The target was a DUF3572 domain-containing protein from Alphaproteobacteria: MTPHSAEIFALEALAWMAQDEDVLSLFLNASGSSVADLKAQAQSSEFLLAVLDFILLEDQWVLDCAEACHCDPNMIGLARQALPGGAIVHWT

The starting binder was an antibody Fv: VH: QVQLVQSGAEVKKPGASVKVSCKAFGYGSTSPYSHWVRQAPGQGLEWVGWINLDDGDTKYAQKFQGRVTMTRDTSISTAYMELSRLRSDDTAVYYCARARKGPKNQTFYVWGQGTMVTVSS VL: DIQMTQSPSSVSASVGDRVTIACRASQDISLHLNWYQQRPGKAPQLLIYAAFFLQSGVPSRFSGSGSGTDFTLTINSLQPEDFATYYCQQSYSTSSTFGGGTKLEIK

Co-folded model of the target and the binder:
């Protein structure tokens, strides 16, 4: 998966999240973001990494996102690794 | 991917009923919510309601409550909308549409071709 | 019901122009606002969902913005095929509603 394809996929995942009010609210609270800022922040690979990392916290969110994006659930993890800066994983 | 094909044009007299069908074809993931939207000649779009094709649950716009009935036949992937006690201002094109999710986030990503219903005396 | 108010009701513009269409909701609907294009004699087609995400296959000259109650659709570098009527639609509630439409005419 190329970095460009990963960015496109991450935008689709954000679109899914934006239409799920419960998941969106949790993400906005965790990230300190607001609904008004999403369009501008979606241009940042750092923000898109945060989106994918948040979805990956819950297996059900991964499954729901993959269904909405018409992809294999493994695509979320693959896209996360392929994004600019995505190969760096911090375990704590 | 998913394609919606509607029944043909109808001409009705005031006081009659009309039943429009919408058959789904093709491969693809979609929610079970089948929507109906109408458009009078030269006018805007007006949401009529939805039916959940899995359980038959319905929701109608307040304007149509008591006059519209939506049903389905899951064996042939077909949704129906019946409008009763027709008036001349019910003359419109009636569209079916499908959303990816529901009952909220009703984004109509695929539409039928429309069915013209003409009500004249 | 959530009322959707679109303005202007019609607009004339030349090829290459930038056109902006407004949609206002009677209550806060977050990002749950969609835009549709309807060409004459055709069914509507989805352009933009969740206020600013482009539907697959939609040209990048289309963009959406806004949240809460005030939303805009912008067409940069207007093309002859953009002659159509545009509708906003709220997807916030289980009872959907559309704006009154904006007819775009090319000079």
């Amino acid at each position: 998966m190329t970095p460009h394809s990963a960015e496109i996929f991450a935008l689709e995942a954000l679109a899914w999240m934006a239409q799920d009010e419960d998941v969106l609210s949790l993400f906005l609270n965790a990230s300190g973001s607001s609904v008004a800022d999403l369009k501008a922040q979606a241009q940042s690979s750092e923000f898109l990494l945060a989106v994918l990392d948040f979805i990956l916290l819950e297996d059900q969110w991964v499954l729901d996102c993959a269904e909405a994006c018409h992809c294999d659930p493994n695509m979320i993890g693959l896209a996360r690794q392929a994004l600019p800066g995505g190969a760096i994983v911090h375990w704590t | 991917q998913v394609q919606l094909v509607q029944s043909g044009a109808e001409v009705k007299k005031p006081g009659a009923s009309v039943k429009v069908s919408c058959k789904a074809f093709g491969y693809g993931s979609t929610s079970p919510y089948s929507h109906w939207v109408r458009q009078a000649p030269g006018q805007g779009l007006e949401w009529v309601g939805w039916i959940n094709l899995d359980d038959g649950d319905t929701k109608y716009a307040q304007k149509f409550q008591g006059r519209v009935t939506m049903t389905r036949d899951t064996s042939i992937s077909t949704a129906y909308m019946e409008l009763s006690r027709l008036r001349s201002d019910d003359t419109a094109v009636y569209y079916c549409a499908r959303a990816r999710k529901g009952p909220k986030n009703q984004t109509f990503y695929v539409w039928g071709q429309g069915t013209m219903v003409t009500v004249s005396s | 019901d959530i009322q959707m108010t679109q303005s202007p009701s019609s607009v004339s513009a030349s090829v290459g122009d930038r056109v902006t269409i407004a949609c206002r909701a009677s209550q806060d609907i977050s990002l749950h606002l969609n835009w549709y294009q309807q060409r004459p004699g055709k069914a509507p087609q989805l352009l933009i969902y969740a206020a600013f995400f482009l539907q697959s296959g939609v040209p990048s000259r289309f963009s959406g913005s806004g949240s809460g109650t005030d939303f805009t659709l912008t067409i940069n570098s207007l093309q002859p095929e953009d002659f159509a009527t545009y509708y906003c639609q709220q997807s916030y509630s289980t009872s959907s509603t559309f704006g009154g439409g904006t007819k775009l005419e090319i000079k």

The site was mostly helical. It combined nonpolar target residues (Leu11, Leu14, Ala15, Trp16, Ala18, Leu24, Val35, Ala36, Leu38 and Ala68) with Gln19, an acidic run from Asp20 to Asp22, and Lys39, Glu67 and His70. Binder residues are marked VH or VL, and numbering is sequential along each chain.

Nothing was assayed, and all structures and effects on binding were model predictions. Each design was made from, and compared with, the best one so far, called the template. The first template was the starting Fv, which could not be placed on the target with confidence.

The main finding for design 1, VL tyrosine 49 to histidine, was that it weakened the predicted interaction. The replacement put a smaller, more polar ring at the framework position just before CDR-L2. Neither version had a reliable pose, so no contact explained the loss.

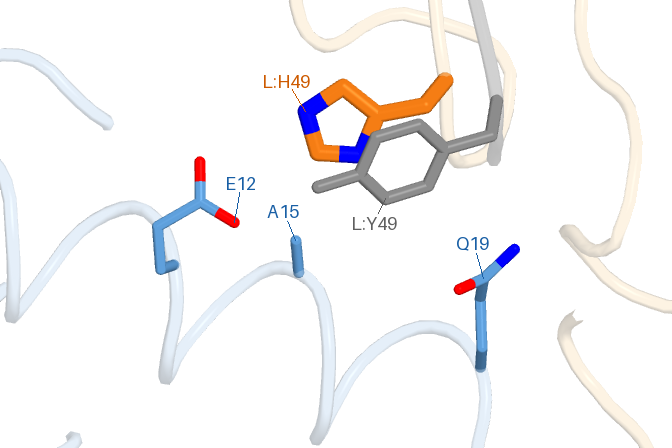
VL tyrosine 49 to histidine, with the old side chain in gray, the new one in orange, and target Glu12, Ala15 and Gln19 in blue. These views use one predicted model apiece and draw its polar contacts as dashes; the discussion ignores those that don't recur across predictions.

Design 2, VH asparagine 105 to leucine, gave a binder predicted to be looser than the template. Leucine kept roughly the same size at this CDR-H3 position but gave up the amide's ability to form hydrogen bonds. Placement remained too uncertain to show whether that was the cause.

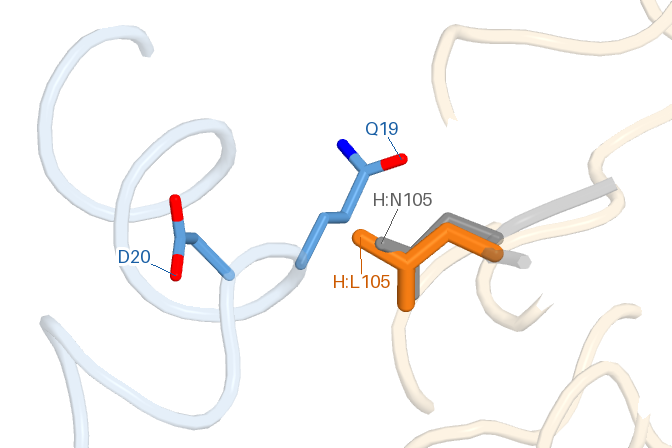
VH asparagine 105 to leucine, with target Gln19 and Asp20.

With VL leucine 31 to phenylalanine and VL phenylalanine 53 to isoleucine in design 3, predicted binding weakened. CDR-L1 gained an aromatic ring while CDR-L2 lost one, and both positions stayed hydrophobic. No dependable contacts emerged, and the two effects could not be separated.

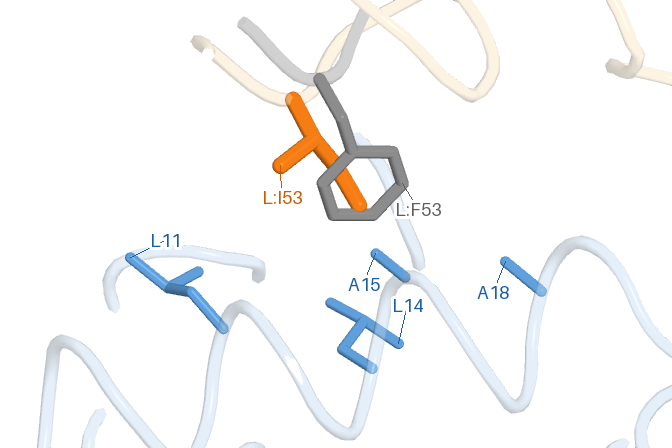
VL phenylalanine 53 to isoleucine, with target Leu11, Leu14, Ala15 and Ala18.

The point to note about design 4, VL tyrosine 49 to arginine and VL phenylalanine 52 to arginine, was that it weakened the modelled interaction. Two rings in and beside CDR-L2 became flexible, positively charged side chains. Although the target was acidic overall, the added charge produced no settled binding mode.

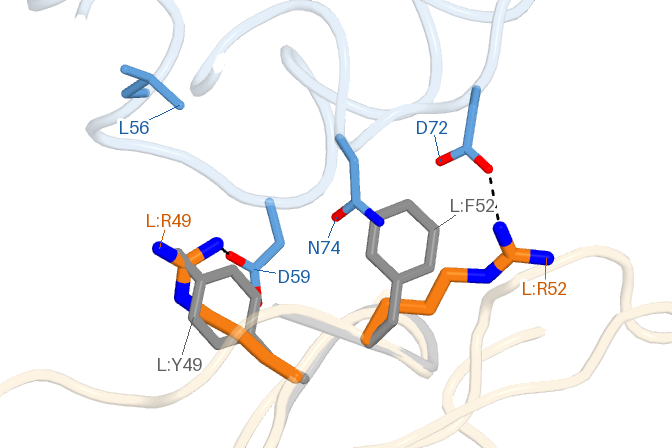
VL tyrosine 49 to arginine and VL phenylalanine 52 to arginine, with the old binder laid onto the new pose beside target Leu56, Asp59, Asp72 and Asn74.

Design 5 combined VL serine 30 to glycine with VL phenylalanine 52 to tryptophan, and was expected to bind more loosely than the template. Glycine allowed CDR-L1 more backbone freedom, while tryptophan enlarged the ring in CDR-L2. The complex was too poorly defined to implicate either.

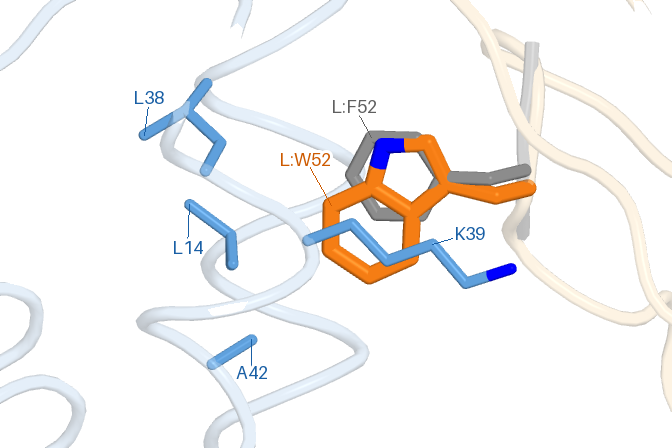
VL phenylalanine 52 to tryptophan, with target Leu14, Leu38, Lys39 and Ala42.

With VH threonine 107 to glutamate in design 6, computed binding declined. A small neutral residue in CDR-H3 became longer and negatively charged. That charge may have been unwelcome near an acidic target, but there were no trustworthy contacts to support the inference.

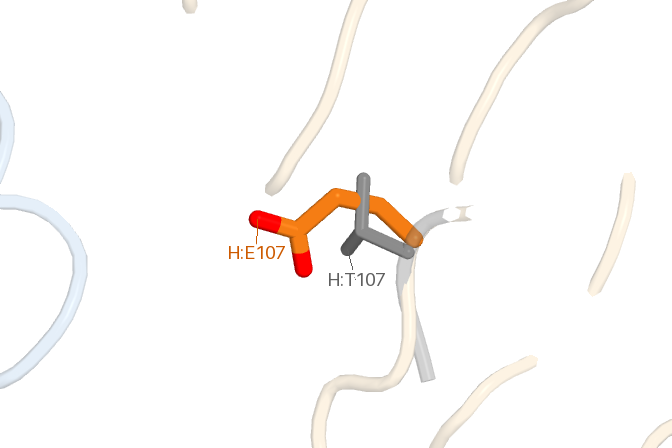
VH threonine 107 to glutamate, with the old binder laid onto the new pose and no target residue close enough to be drawn.

The finding for design 7, VH serine 29 to phenylalanine, was that it left the predicted interaction about as strong as before. Whereas the template had no clear pose, the new CDR-H1 ring lay against target His70. Aromatic rings commonly pack well with histidine, but this contact brought no evident net benefit, and the replacement was not kept.

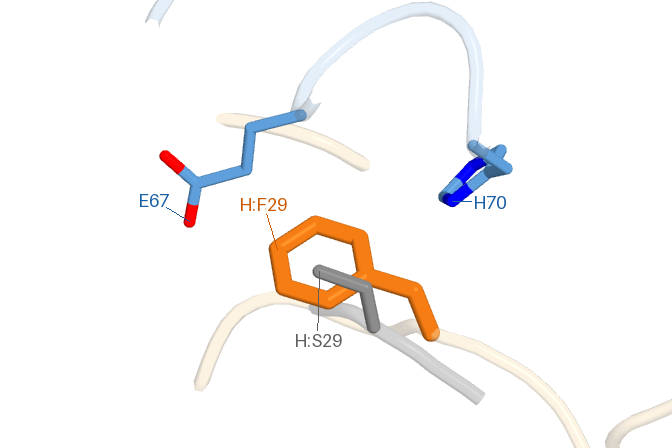
VH serine 29 to phenylalanine, with target Glu67 and His70.

Design 8, VL tyrosine 49 to threonine and VL phenylalanine 53 to tyrosine, was modelled as a looser binder than the template. One replacement removed a framework ring, and the other added a hydroxyl to a CDR-L2 ring. The Fv's position stayed unresolved, leaving the decline unexplained.

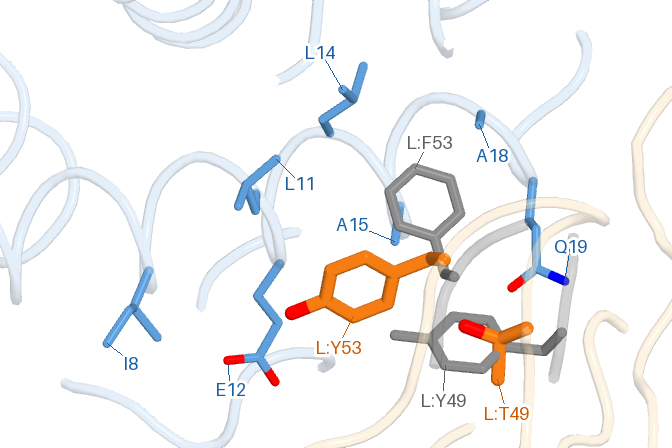
VL tyrosine 49 to threonine and VL phenylalanine 53 to tyrosine, with target residues including Leu11, Leu14, Ala15, Ala18 and Gln19.

With VL tyrosine 49 to leucine and VL phenylalanine 52 to leucine in design 9, predicted binding held roughly steady. Leucine preserved hydrophobic bulk at both positions, which may have sufficed here. However, a tie between two uncertainly placed binders said little about either ring, and the template was retained.

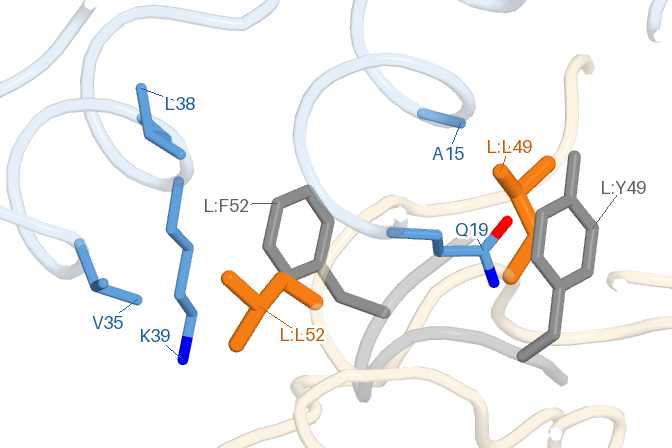
VL tyrosine 49 to leucine and VL phenylalanine 52 to leucine, with target Ala15, Gln19, Val35, Leu38 and Lys39.

The result of design 10, VH serine 29 to threonine and VL serine 30 to lysine, was a weaker predicted interaction. The pair added a methyl group to CDR-H1 and a long, positively charged side chain to CDR-L1. No credible interface was available to show which was responsible.

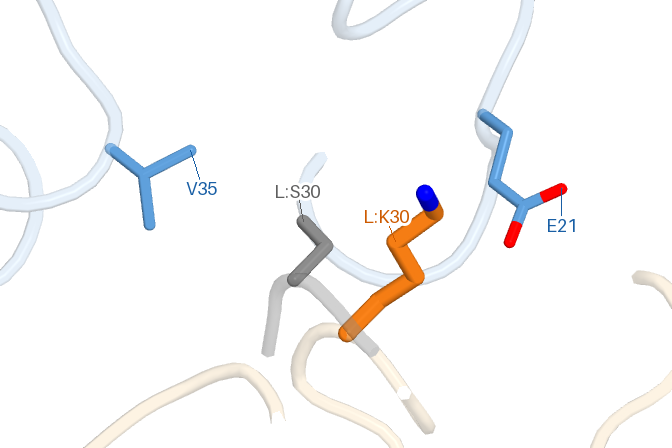
VL serine 30 to lysine, with target Glu21 and Val35.

Design 11, VH lysine 101 to leucine, yielded a binder computed to be looser than the template. Removing a positive charge from CDR-H3 could have reduced attraction to the acidic target, although neither version docked consistently enough to identify a partner.

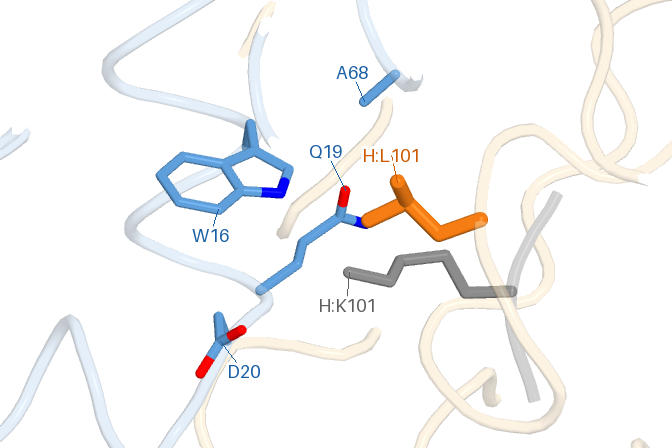
VH lysine 101 to leucine, with target Trp16, Gln19, Asp20 and Ala68.

With VL histidine 32 to phenylalanine in design 12, predicted binding improved greatly. The previously uncertain complex took on a defined pose, in which the new CDR-L1 ring packed against target Gln19, Asp20 and Glu21. Even polar residues offer backbone and methylene surfaces for packing, and a phenyl ring sheds water more easily than histidine does, which plausibly explained the gain. In this pose, VH Lys104 formed a salt bridge with target Glu21, and VH Asn105 hydrogen-bonded to that residue's backbone. This design became the template.

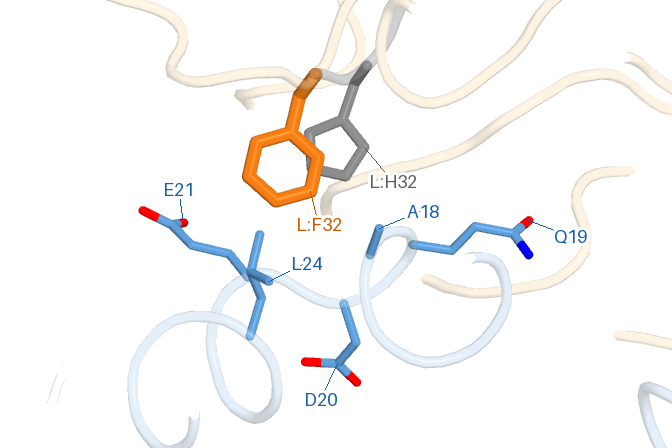
VL histidine 32 to phenylalanine, with target Ala18, Gln19, Asp20, Glu21 and Leu24.

The main finding for design 13, VH proline 103 to threonine and VL serine 91 to glycine, was that it strengthened the predicted interaction. The CDR-H3 proline had made no lasting contact, whereas the threonine rested against target Gln19. VL position 91, in CDR-L3, had no consistent contact with the target before or after.

The neighbouring contacts also shifted. VH Lys104 moved its salt bridge from target Glu21 to Asp20, packed against that aspartate, and gained a backbone-to-backbone hydrogen bond with target Gln19. VH Asn105 lost its bond to the target Glu21 backbone, and VL Phe32 no longer touched target Asp20. Removing proline's constraint may have let CDR-H3 fit more closely, but neither replacement was tested alone. Both joined VL Phe32 in the new template.

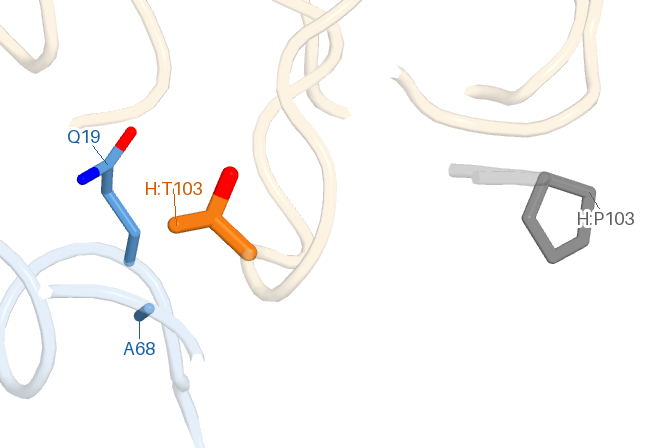
VH proline 103 to threonine, with the old binder laid onto the new pose beside target Gln19 and Ala68.

Design 14, VL phenylalanine 52 to leucine and VL phenylalanine 53 to valine, was predicted to bind far more loosely than the template. VL Phe52 had packed against target Leu38 and Lys39, while leucine held no stable contact. VL Phe53 had covered target Leu14, Ala15 and Ala18, of which valine reached only Ala15. VL Ser67 also lost contact with target Val35.

CDR-H3 made new contacts: VH Lys101 packed against target Glu67, the VH Gly102 backbone hydrogen-bonded to target Trp16, and VH Lys104 formed a salt bridge with target Asp22. These did not compensate, suggesting that this pose relied on CDR-L2 side chains large enough to cover the nonpolar helical surface.

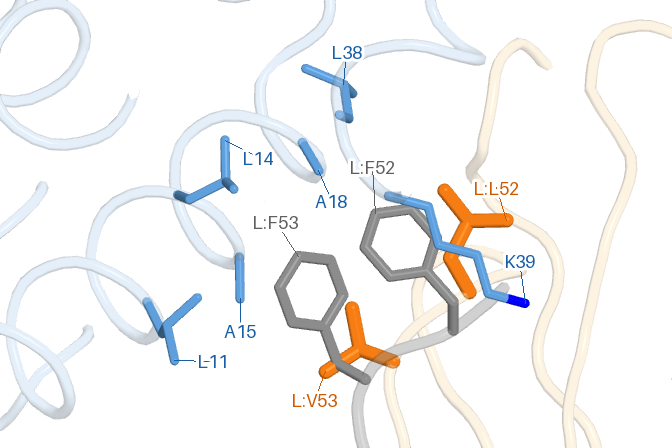
VL phenylalanine 52 to leucine and VL phenylalanine 53 to valine, with target Leu11, Leu14, Ala15, Ala18, Leu38 and Lys39.

With VH threonine 103 to serine and VL phenylalanine 52 to glutamate in design 15, modelled binding weakened sharply, and the pose became uncertain. Serine lacked the methyl group of the threonine that had touched target Gln19. Glutamate could in principle have paired with target Lys39, but was probably a poor substitute for a ring lying against target Leu38 and the lysine. Either replacement could have contributed.

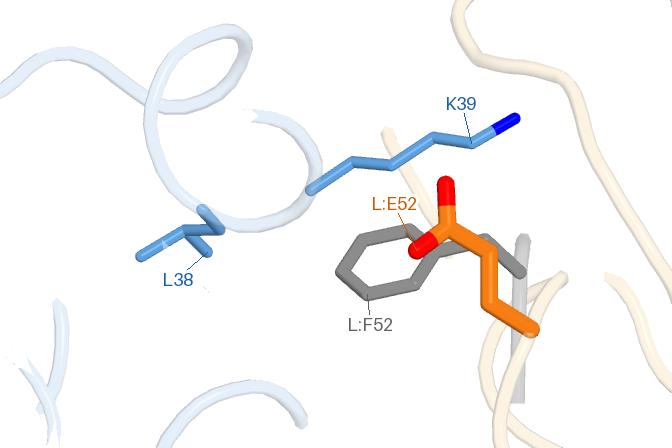
VL phenylalanine 52 to glutamate, with target Leu38 and Lys39.

The point to note about design 16, VL alanine 50 to glutamine and VL phenylalanine 53 to methionine, was that it greatly weakened the predicted interaction. In the template's CDR-L2, VL Ala50 sat against target Gln19 and VL Phe53 against target Leu14, Ala15 and Ala18. The variant could not be reliably placed. Glutamine may have crowded a tight space, or flexible methionine may have packed less well than the flat ring.

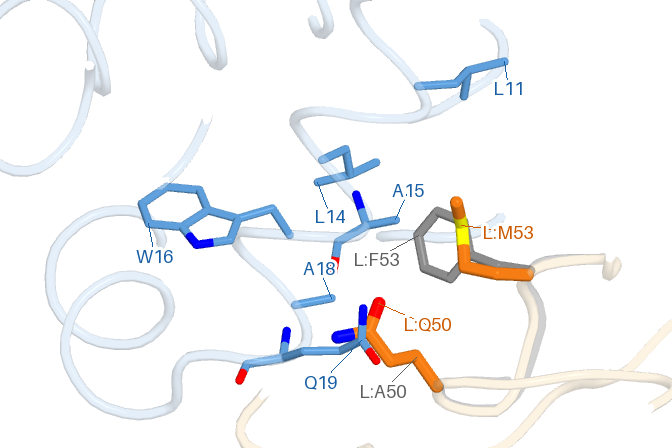
VL alanine 50 to glutamine and VL phenylalanine 53 to methionine, laid onto the earlier design's pose beside target residues including Leu14, Ala15, Ala18 and Gln19.

Design 17, VH lysine 104 to leucine, gave a binder expected to be far looser than the template. The lysine had packed against target Asp20, formed a salt bridge with it, and bonded through its backbone to target Gln19. With leucine, no convincing pose remained. Since leucine could still offer the backbone groups, the missing charge and reach were the likelier causes.

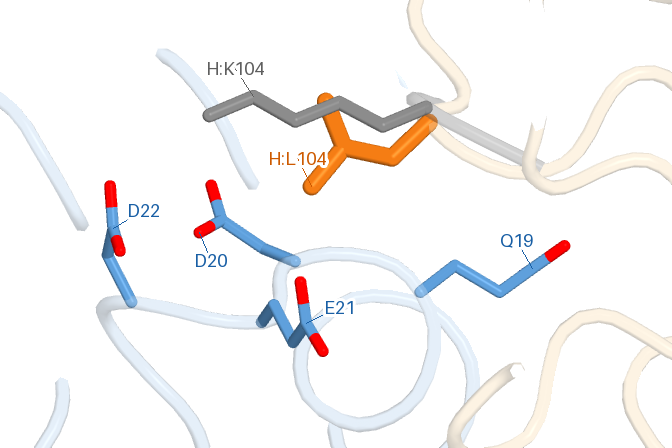
VH lysine 104 to leucine, laid onto the earlier design's pose beside target Gln19, Asp20, Glu21 and Asp22.

The best design overall was design 13: VH: QVQLVQSGAEVKKPGASVKVSCKAFGYGSTSPYSHWVRQAPGQGLEWVGWINLDDGDTKYAQKFQGRVTMTRDTSISTAYMELSRLRSDDTAVYYCARARKGTKNQTFYVWGQGTMVTVSS VL: DIQMTQSPSSVSASVGDRVTIACRASQDISLFLNWYQQRPGKAPQLLIYAAFFLQSGVPSRFSGSGSGTDFTLTINSLQPEDFATYYCQQGYSTSSTFGGGTKLEIK

It carried VL histidine 32 to phenylalanine, VH proline 103 to threonine and VL serine 91 to glycine. Its predicted binding was far better than that of the starting Fv, and its interface was modelled with moderate confidence.

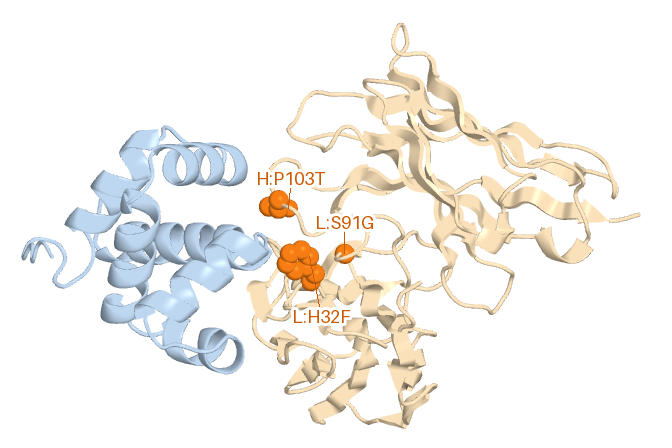
The whole final complex, with the target in pale blue, the binder in pale orange, and side chains that differ from the start as orange spheres.

Overall, the predictions favored a binder that surrounded target Gln19, using VL Phe32, Tyr49 and Ala50 together with VH Thr103, Lys104 and Asn105. Single replacements gave the clearest support to a nonpolar ring at VL 32 and a long, positively charged side chain at VH 104, beside target Asp20. They also favored tyrosine over histidine at VL 49 and the hydrogen-bonding asparagine over leucine at VH 105.

Paired replacements pointed, less directly, to a small residue at VL 50, threonine at VH 103, and phenylalanines at VL 52 and 53 to cover target Leu38, Lys39, Leu14, Ala15 and Ala18. Around these, VL Leu31 and Ser67 packed against target Val35, while VL Tyr92, the VL Gly64 backbone and VH Ser29 hydrogen-bonded to target Glu21, Lys39 and His70, respectively. The changes to avoid, on these predictions, were shrinking or charging the CDR-L2 rings once they were engaged, enlarging VL 50, adding an acid at VH 107, and exchanging the lysines or asparagine of CDR-H3 for leucine.